# Tuning a nanobody against a bacterial DUF1844 protein

The nanobody in this study covers a largely helical surface of a bacterial DUF1844 domain-containing protein, where leucine and methionine side chains lie among polar and charged ones. Every structure and binding outcome described here is computed, not measured.

Target sequence: MEEKLEDKELFKIMFMQLIYTLQNAAVMQLGKVMNPMTNKIEKNLEQAKGTIEMLRMLKAKTAGNLEKQEQEMLDQVVLMLQLNYADEVARDKKNAELKPEVKKEEEKK

Starting nanobody: QVQLQESGGGLVQAGGSLRLSCAASGNTSSINSVGWYRQAPGKEREFVAAITRSGITEYADSVKGRFTISRDNAKNTVYLQMNSLKPEDTAVYYCASGLQGYWGQGTQVTVSS

Folding the sequences together gives this model.
């Protein structure tokens, strides 16, 4: 009995730490904070979308198995990241409308 | 630091309306999104509505069509227009900065039947 309770609390802490780590990655990828390894703002919306999709996957696969605190954190993180992602996409679309006749894609080498 | 202050709560009859305000002060340029949450006695805090800096909105299903969130970035203020209020809407309403985790102190809304 006590061993199961200790694992429950440990796994809750670990789960919330995982969500926090993914949130921080997405916030950096949205361009909201500087990347501490490069000291640069490195906005990458493709990566941000991927991180948010991982969080959505976690929400789907854990449905019915989370304690209230875990579920509330995950719901809030997914909601807020999705809203801020949509905001950044809208800002990029507006900026693209201000640059007439620019090539749509860059060549990769 | 950012400070958030709610106002506009009060007592209203079912079917009535209230407009809540969330005024932000301090380092307000760091605020990206603002959300409204509510907590009724004995219940967990629940999401009500959110708005981004550019005006993208989201609502809880229980308030869609009755509540409207808006913001005035020049005044650093977010509004929650609450129409067709029901006794089930009775709660303390809190505003919060979505990504930064700043919370207001709350304002009481009481809807009498």
């Amino acid at each position: 009995m006590e061993e199961k309770l200790e694992d429950k609390e440990l796994f809750k802490i670990m789960f919330m730490q995982l969500i926090y780590t993914l949130q921080n990655a997405a916030v950096m990828q949205l361009g909201k904070v500087m990347n501490p390894m490069t000291n640069k703002i490195e906005k990458n919306l493709e990566q941000a979308k991927g991180t948010i999709e991982m969080l959505r996957m976690l929400k789907a696969k854990t449905a019915g198995n989370l304690e209230k605190q875990e579920q509330e954190m995950l719901d809030q993180v997914v909601l807020m990241l999705q809203l801020n992602y949509a905001d950044e996409v809208a800002r990029d679309k507006k900026n693209a409308e201000l640059k007439p006749e620019v090539k749509k894609e860059e060549e990769k080498k | 630091q950012v400070q958030l202050q709610e106002s506009g709560g009060g007592l209203v009859q079912a079917g009535g309306s209230l407009r809540l305000s969330c005024a932000a002060s301090g380092n307000t340029s760091s605020i990206n999104s603002v959300g409204w949450y509510r907590q009724a006695p004995g219940k967990e805090r629940e999401f009500v509505a959110a708005i981004t800096r550019s005006g993208i909105t989201e609502y809880a299903d229980s308030v869609k069509g009755r509540f409207t969130i808006s913001r005035d970035n020049a005044k650093n203020t977010v509004y929650l227009q609450m129409n067709s209020l029901k006794p089930e809407d009775t709660a303390v309403y809190y505003c919060a900065s979505g990504l930064q985790g700043y919370w207001g102190q709350g304002t009481q809304v009481t809807v009498s039947s």

Residues are numbered sequentially along each chain. Every replacement is in the nanobody, whose binding loops are CDR1, CDR2 and CDR3. Each variant is made from, and compared with, the parent sequence, meaning the best design so far.

## A50Y, T52V and G98D

Problem: In CDR2, A50 grazes target M80 and L83, while T52 packs against target L83 and D87 and hydrogen-bonds to D87. G98 in CDR3 just reaches target M80. What do A50Y, T52V and G98D do together?

Solution: They are predicted to diminish binding, so the parent sequence stays. No reliable binding arrangement emerges, and the effects of added bulk, a lost hydroxyl and a new charge cannot be separated.

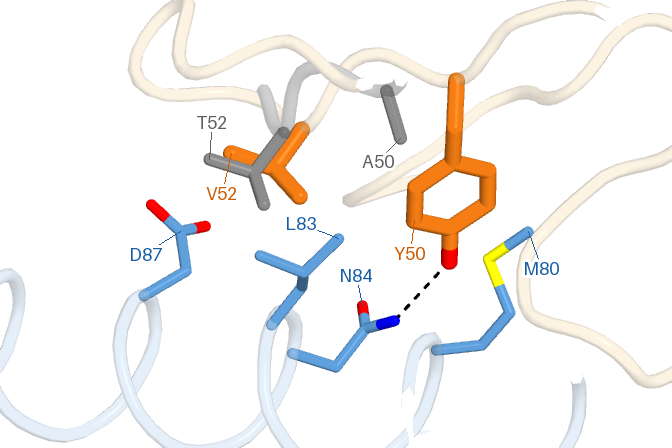
A50Y and T52V near target M80, L83 and D87, with old side chains gray, new ones orange and target residues blue. Throughout, dashed lines are the polar contacts of just the one model drawn; the description keeps to bonds found in a majority of the models.

## T52E

Problem: T52 lies against target L83 and hydrogen-bonds to target D87. How does T52E fare?

Solution: This variant is expected to be a weaker binder and is dropped. Its placement is uncertain, but glutamate would put a negative charge beside target D87, probably trading a hydrogen bond for repulsion.

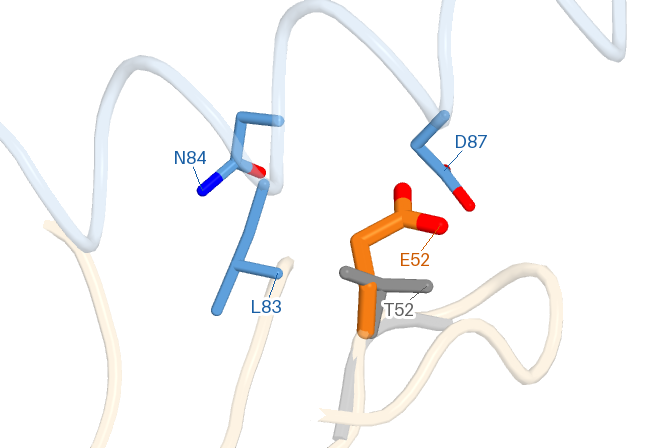
T52E overlaid on the parent structure, near target L83 and D87.

## L99I

Problem: L99 in CDR3 rests against target N84. Does L99I, which moves the side chain's branch point, matter?

Solution: Predicted binding is about the same, and leucine stays. I99 touches target V27 and N84, while binder Y37 loses its hydrogen bond to target Q76 and binder E58 leaves target L79. The gains and losses may cancel.

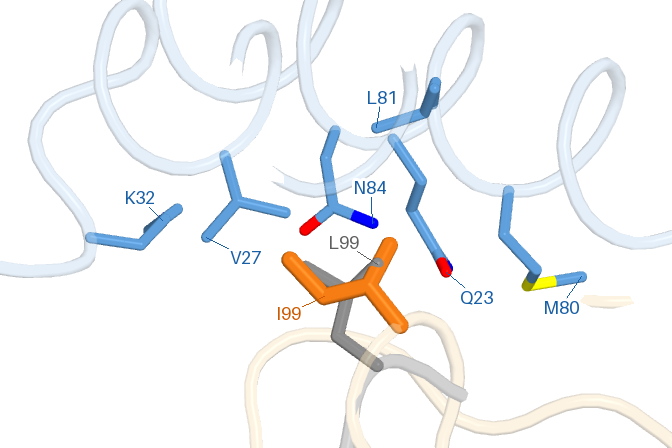
L99I among target V27, M80 and N84.

## T52P

Problem: T52P puts a rigid ring where threonine meets target L83 and D87. What follows?

Solution: By the model, the variant is far less likely to bind, so threonine remains. There is no dependable pose to inspect. Proline cannot donate a hydrogen bond to target D87 and may also distort CDR2.

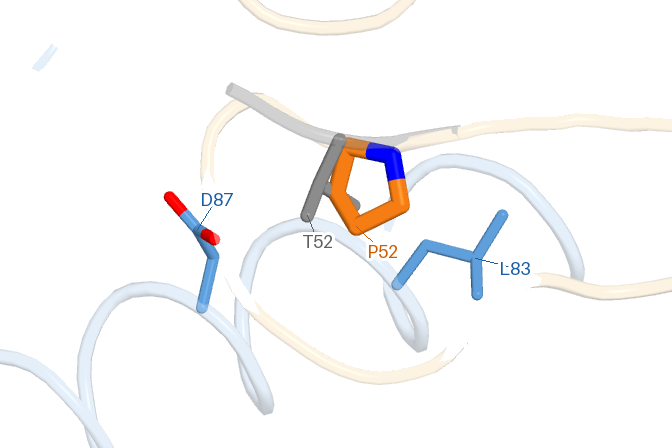
T52P overlaid on the parent structure, beside target L83 and D87.

## N32D

Problem: Binder N32 in CDR1 leans on K32 in a target loop. What is the effect of N32D?

Solution: It is predicted to boost binding and joins the parent sequence. Aspartate keeps the same contact, so the likely benefit is attraction between its negative charge and the target lysine.

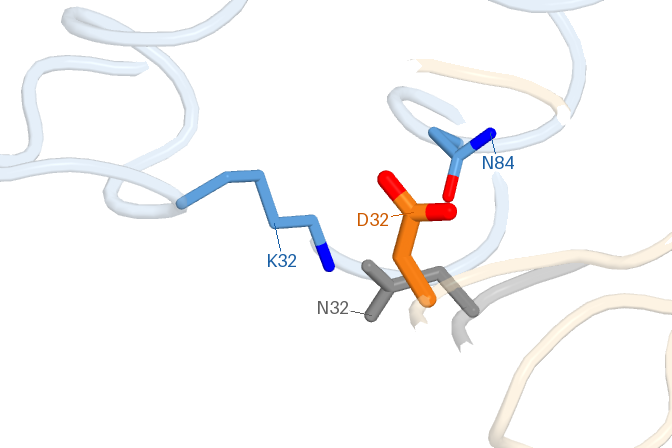
N32D near target K32 and N84.

## S33N, G98D and L99R

Problem: S33 in CDR1 hydrogen-bonds to target N84, and G98 brushes target Q23, Q76 and M80. L99 now nestles among target V27, K32, M80, L81 and N84. How do S33N, G98D and L99R fare?

Solution: The combination is expected to hurt badly and is discarded. The model cannot place it confidently. New charges on a partly hydrophobic patch could be costly, though no single replacement can be blamed.

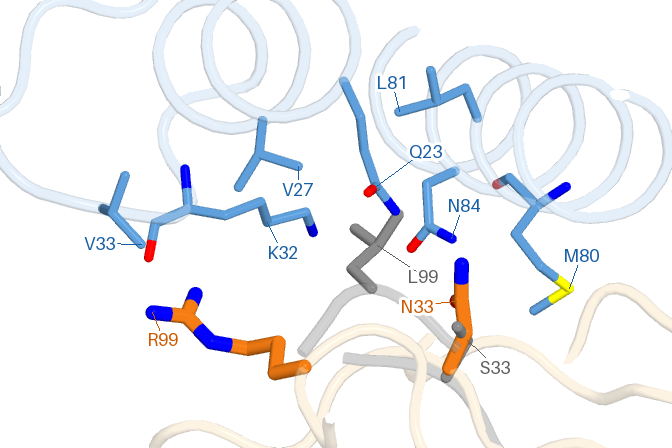
L99R and S33N overlaid on the parent structure, near target V27, M80 and N84.

## A50L

Problem: A50 now sits against target M80. What does the larger hydrophobic side chain of A50L do?

Solution: A much weaker binder is expected, and alanine stays. The new contacts are uncertain, but the space may fit only a small residue, which would also agree with the variant containing A50Y.

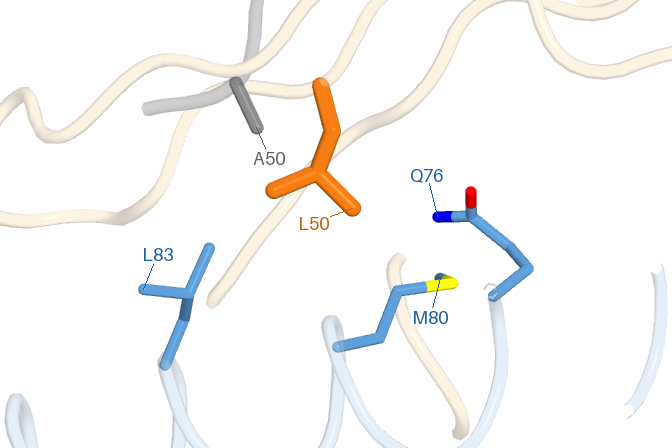
A50L near target Q76, M80 and L83.

## S54R

Problem: S54 in CDR2 makes side-chain and backbone hydrogen bonds with target D87. How does S54R compare?

Solution: The model finds this variant more likely to bind, and it becomes the parent sequence. R54 keeps the backbone bond and lies along target D87 and R91. It brings positive charge near R91, while a similar close approach by binder R53 disappears. Extra packing and attraction to target D87 probably outweigh the repulsion.

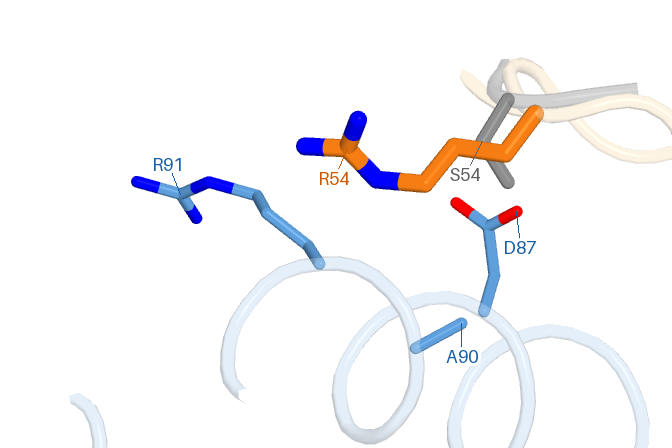
S54R beside target D87, A90 and R91.

## S33Y

Problem: The small S33 hydrogen-bonds to target N84. What happens when S33Y introduces an aromatic ring?

Solution: The replacement is expected to help and is carried forward. Y33 gives up the hydrogen bond but covers target M80, L83 and N84, and binder F47 gains contact with target Q76. Burying more of the hydrophobic helix face plausibly explains the gain.

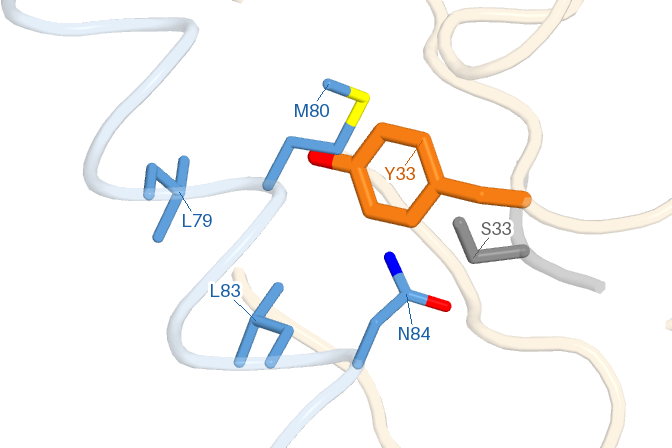
S33Y beside target M80, L83 and N84.

## Y33F

Problem: Y33 covers target M80, L83 and N84. Y33F removes only its hydroxyl. Does that matter?

Solution: The change is predicted to diminish binding, so tyrosine stays. F33 touches the same residues, and the contacts do not explain the hydroxyl's apparent value.

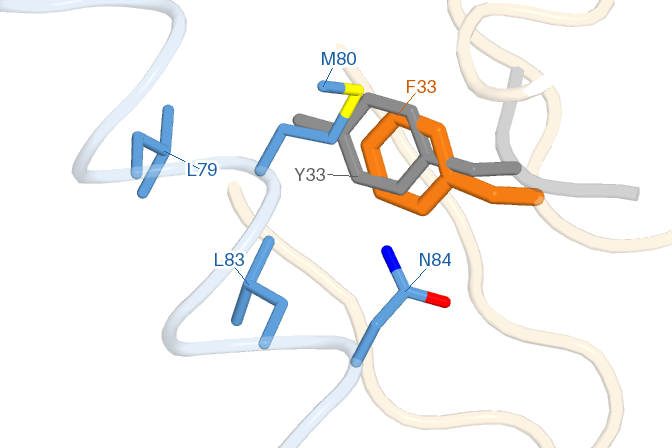
Y33F beside target M80, L83 and N84.

## E58K

Problem: E58 in CDR2 lies across target L79 and L83. What does the charge reversal E58K do?

Solution: It is expected to hurt greatly and is not kept. K58 retains target L79 but loses L83. In the binder's framework, Y37 loses its packing and hydrogen bond with target Q76, and E44 leaves target K68. These distant losses suggest that the nanobody sits differently.

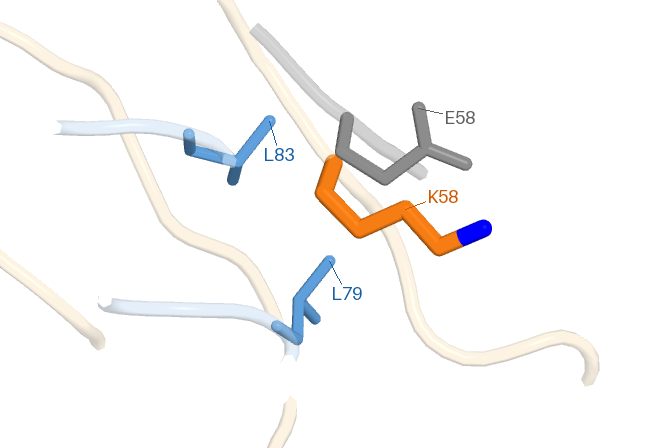
E58K near target L79 and L83.

## G55N, G98R and L99I

Problem: G55 in CDR2 skims target D87, G98 skims target Q23 and M80, and L99 contacts target K32 and M80. What do G55N, G98R and L99I do together?

Solution: They are predicted to boost binding, and all enter the parent sequence. N55 has no consistent target contact, and R98 lightly touches target Q23, V27, V33 and M80. I99 now meets target Q76 and V77 and makes a backbone hydrogen bond to target Q23.

Elsewhere, binder D32 gains packing against target K32 but nears the target's acidic D87 and E88, while binder E44 moves away from like-charged target E72. Target Q76 loses its hydrogen bond with binder Y37 and its contact with binder F47. CDR3 seems to settle into a new position, but this variant does not isolate the cause.

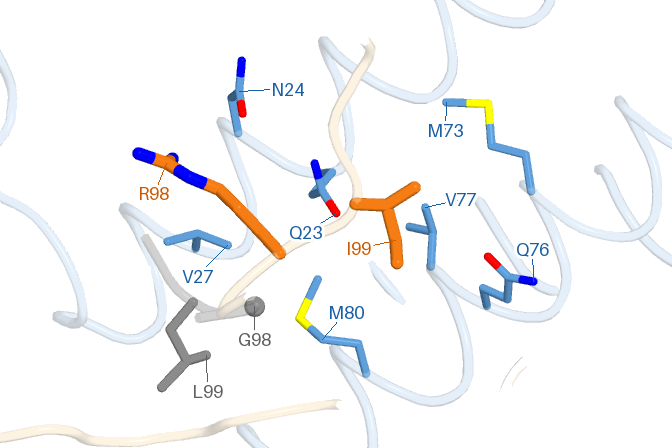
L99I and G98R near target Q23, Q76 and V77, with the earlier binder overlaid on the variant's pose.

## I99N

Problem: I99 packs against target Q76 and V77 and has a backbone hydrogen bond to target Q23. How does the polar replacement I99N fare?

Solution: Binding becomes far less likely, by the model, and isoleucine remains. No trustworthy pose results. Asparagine is similar in size but probably cannot supply the hydrophobic packing against target V77.

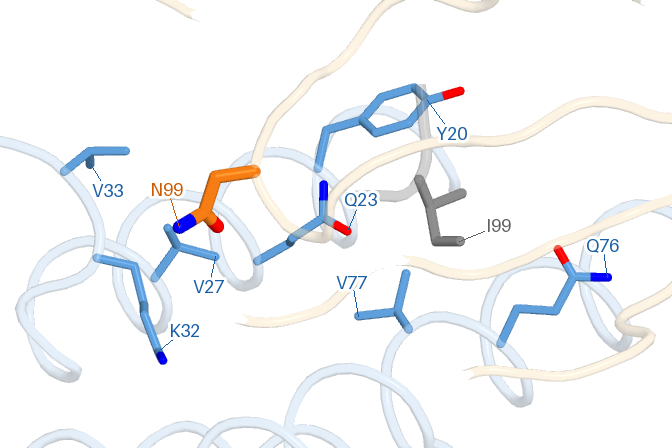
I99N overlaid on the parent structure, near target Q23, Q76 and V77.

## R98N

Problem: R98 makes only glancing contact with target Q23, V27, V33 and M80. What does R98N change?

Solution: This variant is expected to be a much weaker binder and is set aside. N98 rests on target M80. Binder I99 shifts onto target V27, M80 and N84, losing its bond to Q23 and its packing with Q76, and binder R45 loses a backbone hydrogen bond to target Q76. Despite its light contacts, arginine may hold CDR3 in place.

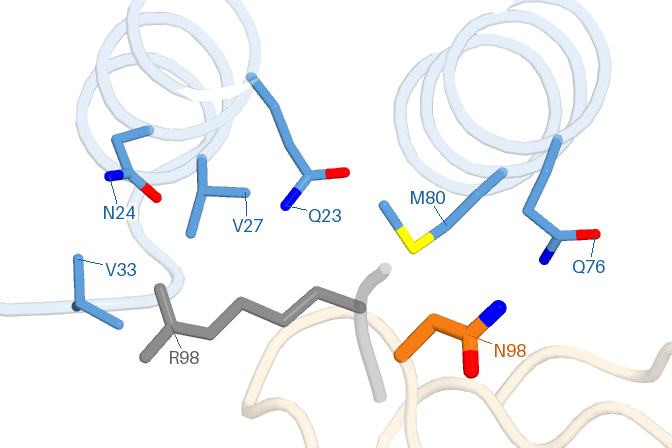
R98N among target Q23, V27 and M80.

## G101A

Problem: G101 in CDR3 makes a backbone hydrogen bond to target Y20. What does the added methyl group of G101A do?

Solution: Predicted binding is essentially unchanged, so glycine stays. A101 keeps the bond and adds packing against target Y20, apparently fitting without contributing much.

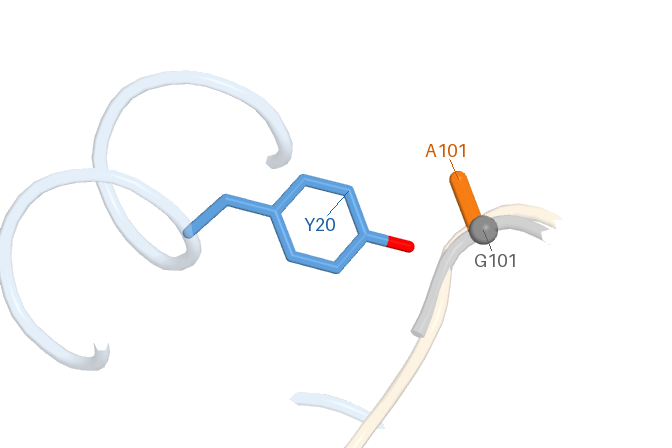
G101A beside target Y20.

## R53K

Problem: R53 in CDR2 only grazes target D87. How does R53K compare?

Solution: The model finds it about as likely to bind, and arginine is retained. Lysine preserves both the charge and the faint contact, which probably explains the similarity.

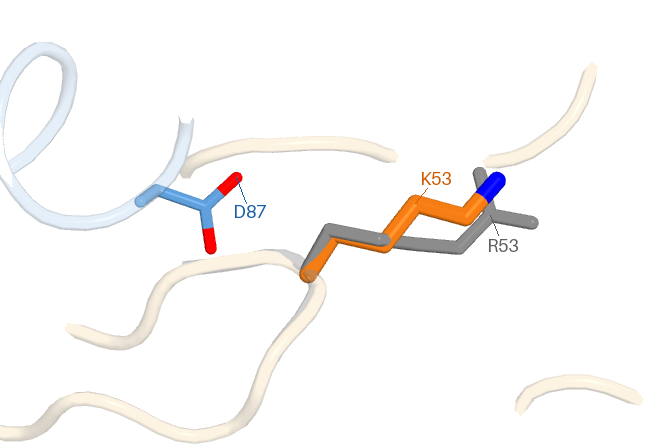
R53K near target D87.

## D32Q, I99N and Q100W

Problem: Binder D32 forms a salt bridge with target K32 and lies near target D87 and E88. I99 engages target Q23, Q76 and V77, while its CDR3 neighbor Q100 brushes target Y20. What follows from D32Q, I99N and Q100W?

Solution: The set is predicted to diminish binding sharply and is dropped. Its position on the target is unresolved. I99N alone causes a large predicted loss and could account for this one, leaving the other replacements unjudged.

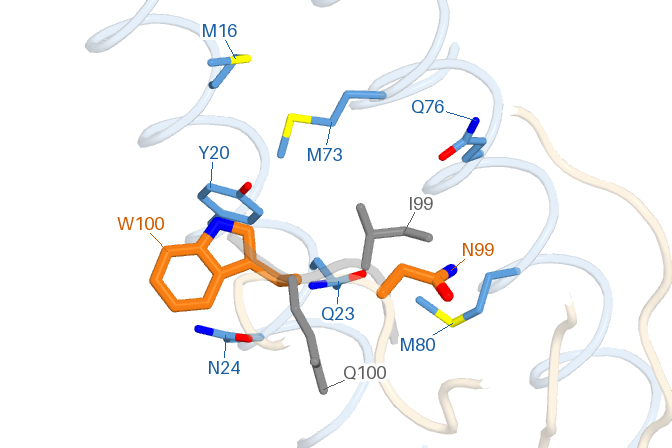
I99N and Q100W overlaid on the parent structure, near target Y20, Q23 and Q76.

## G101F

Problem: G101F adds an aromatic ring where glycine hydrogen-bonds to target Y20. What is the result?

Solution: A far weaker binder is expected, so the parent sequence stands. No convincing pose is found. Since alanine is tolerated, the ring is probably too bulky for this spot.

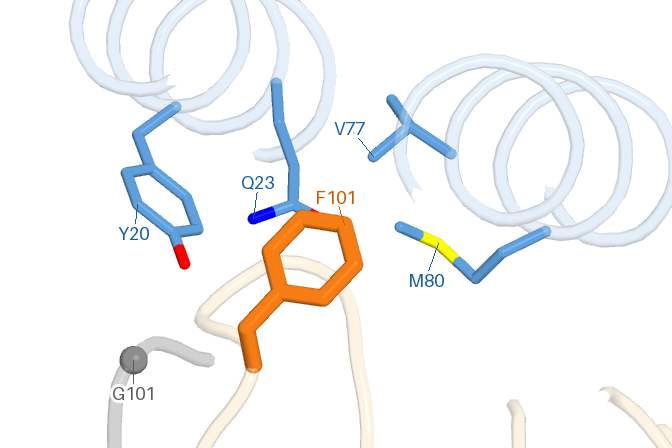
G101F overlaid on the parent structure, near target Y20, Q23 and V77.

## The resulting design

The best design carries N32D, S33Y, S54R, G55N, G98R and L99I. It is expected to be a far stronger binder than the starting nanobody, and its interface is predicted with confidence.

Final sequence: QVQLQESGGGLVQAGGSLRLSCAASGNTSSIDYVGWYRQAPGKEREFVAAITRRNITEYADSVKGRFTISRDNAKNTVYLQMNSLKPEDTAVYYCASRIQGYWGQGTQVTVSS

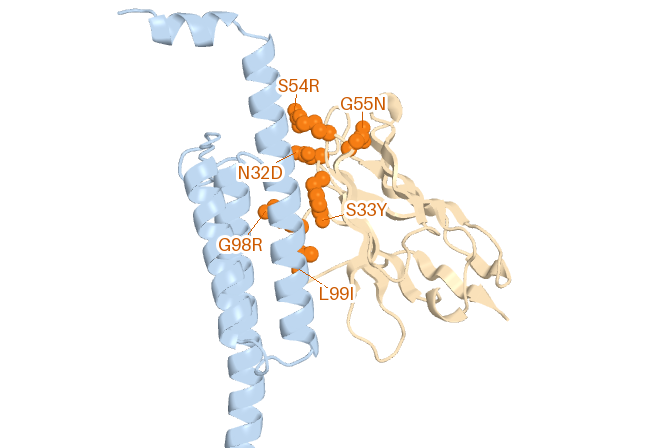
The final complex, with the target pale blue, the binder pale orange and side chains that differ from the start as orange spheres.

## What this target wants from a binder

The predictions favor covering the target's hydrophobic L79, M80 and L83. Binder Y33 does this alongside F47 and E58, with tyrosine preferred over serine or phenylalanine at 33. Around target D87, they favor a small hydrogen-bond donor, threonine, at binder position 52, and arginine at 54, which forms a salt bridge in the final model. Binder I56 packs nearby, and aspartate at binder position 32 complements target K32.

In CDR3, the favored arrangement is arginine at 98, a hydrophobic residue at 99 against target Q76 and V77, and glycine or alanine at 101, preserving backbone hydrogen bonds to target Q23 and Y20. Framework residues Y37, E44 and R45 extend the interface toward target Q76 and K68, though no variant tests them.

The predictions argue against bulky residues at binder positions 50 and 101, glutamate or proline at 52, lysine at 58, and asparagine at 98 or 99.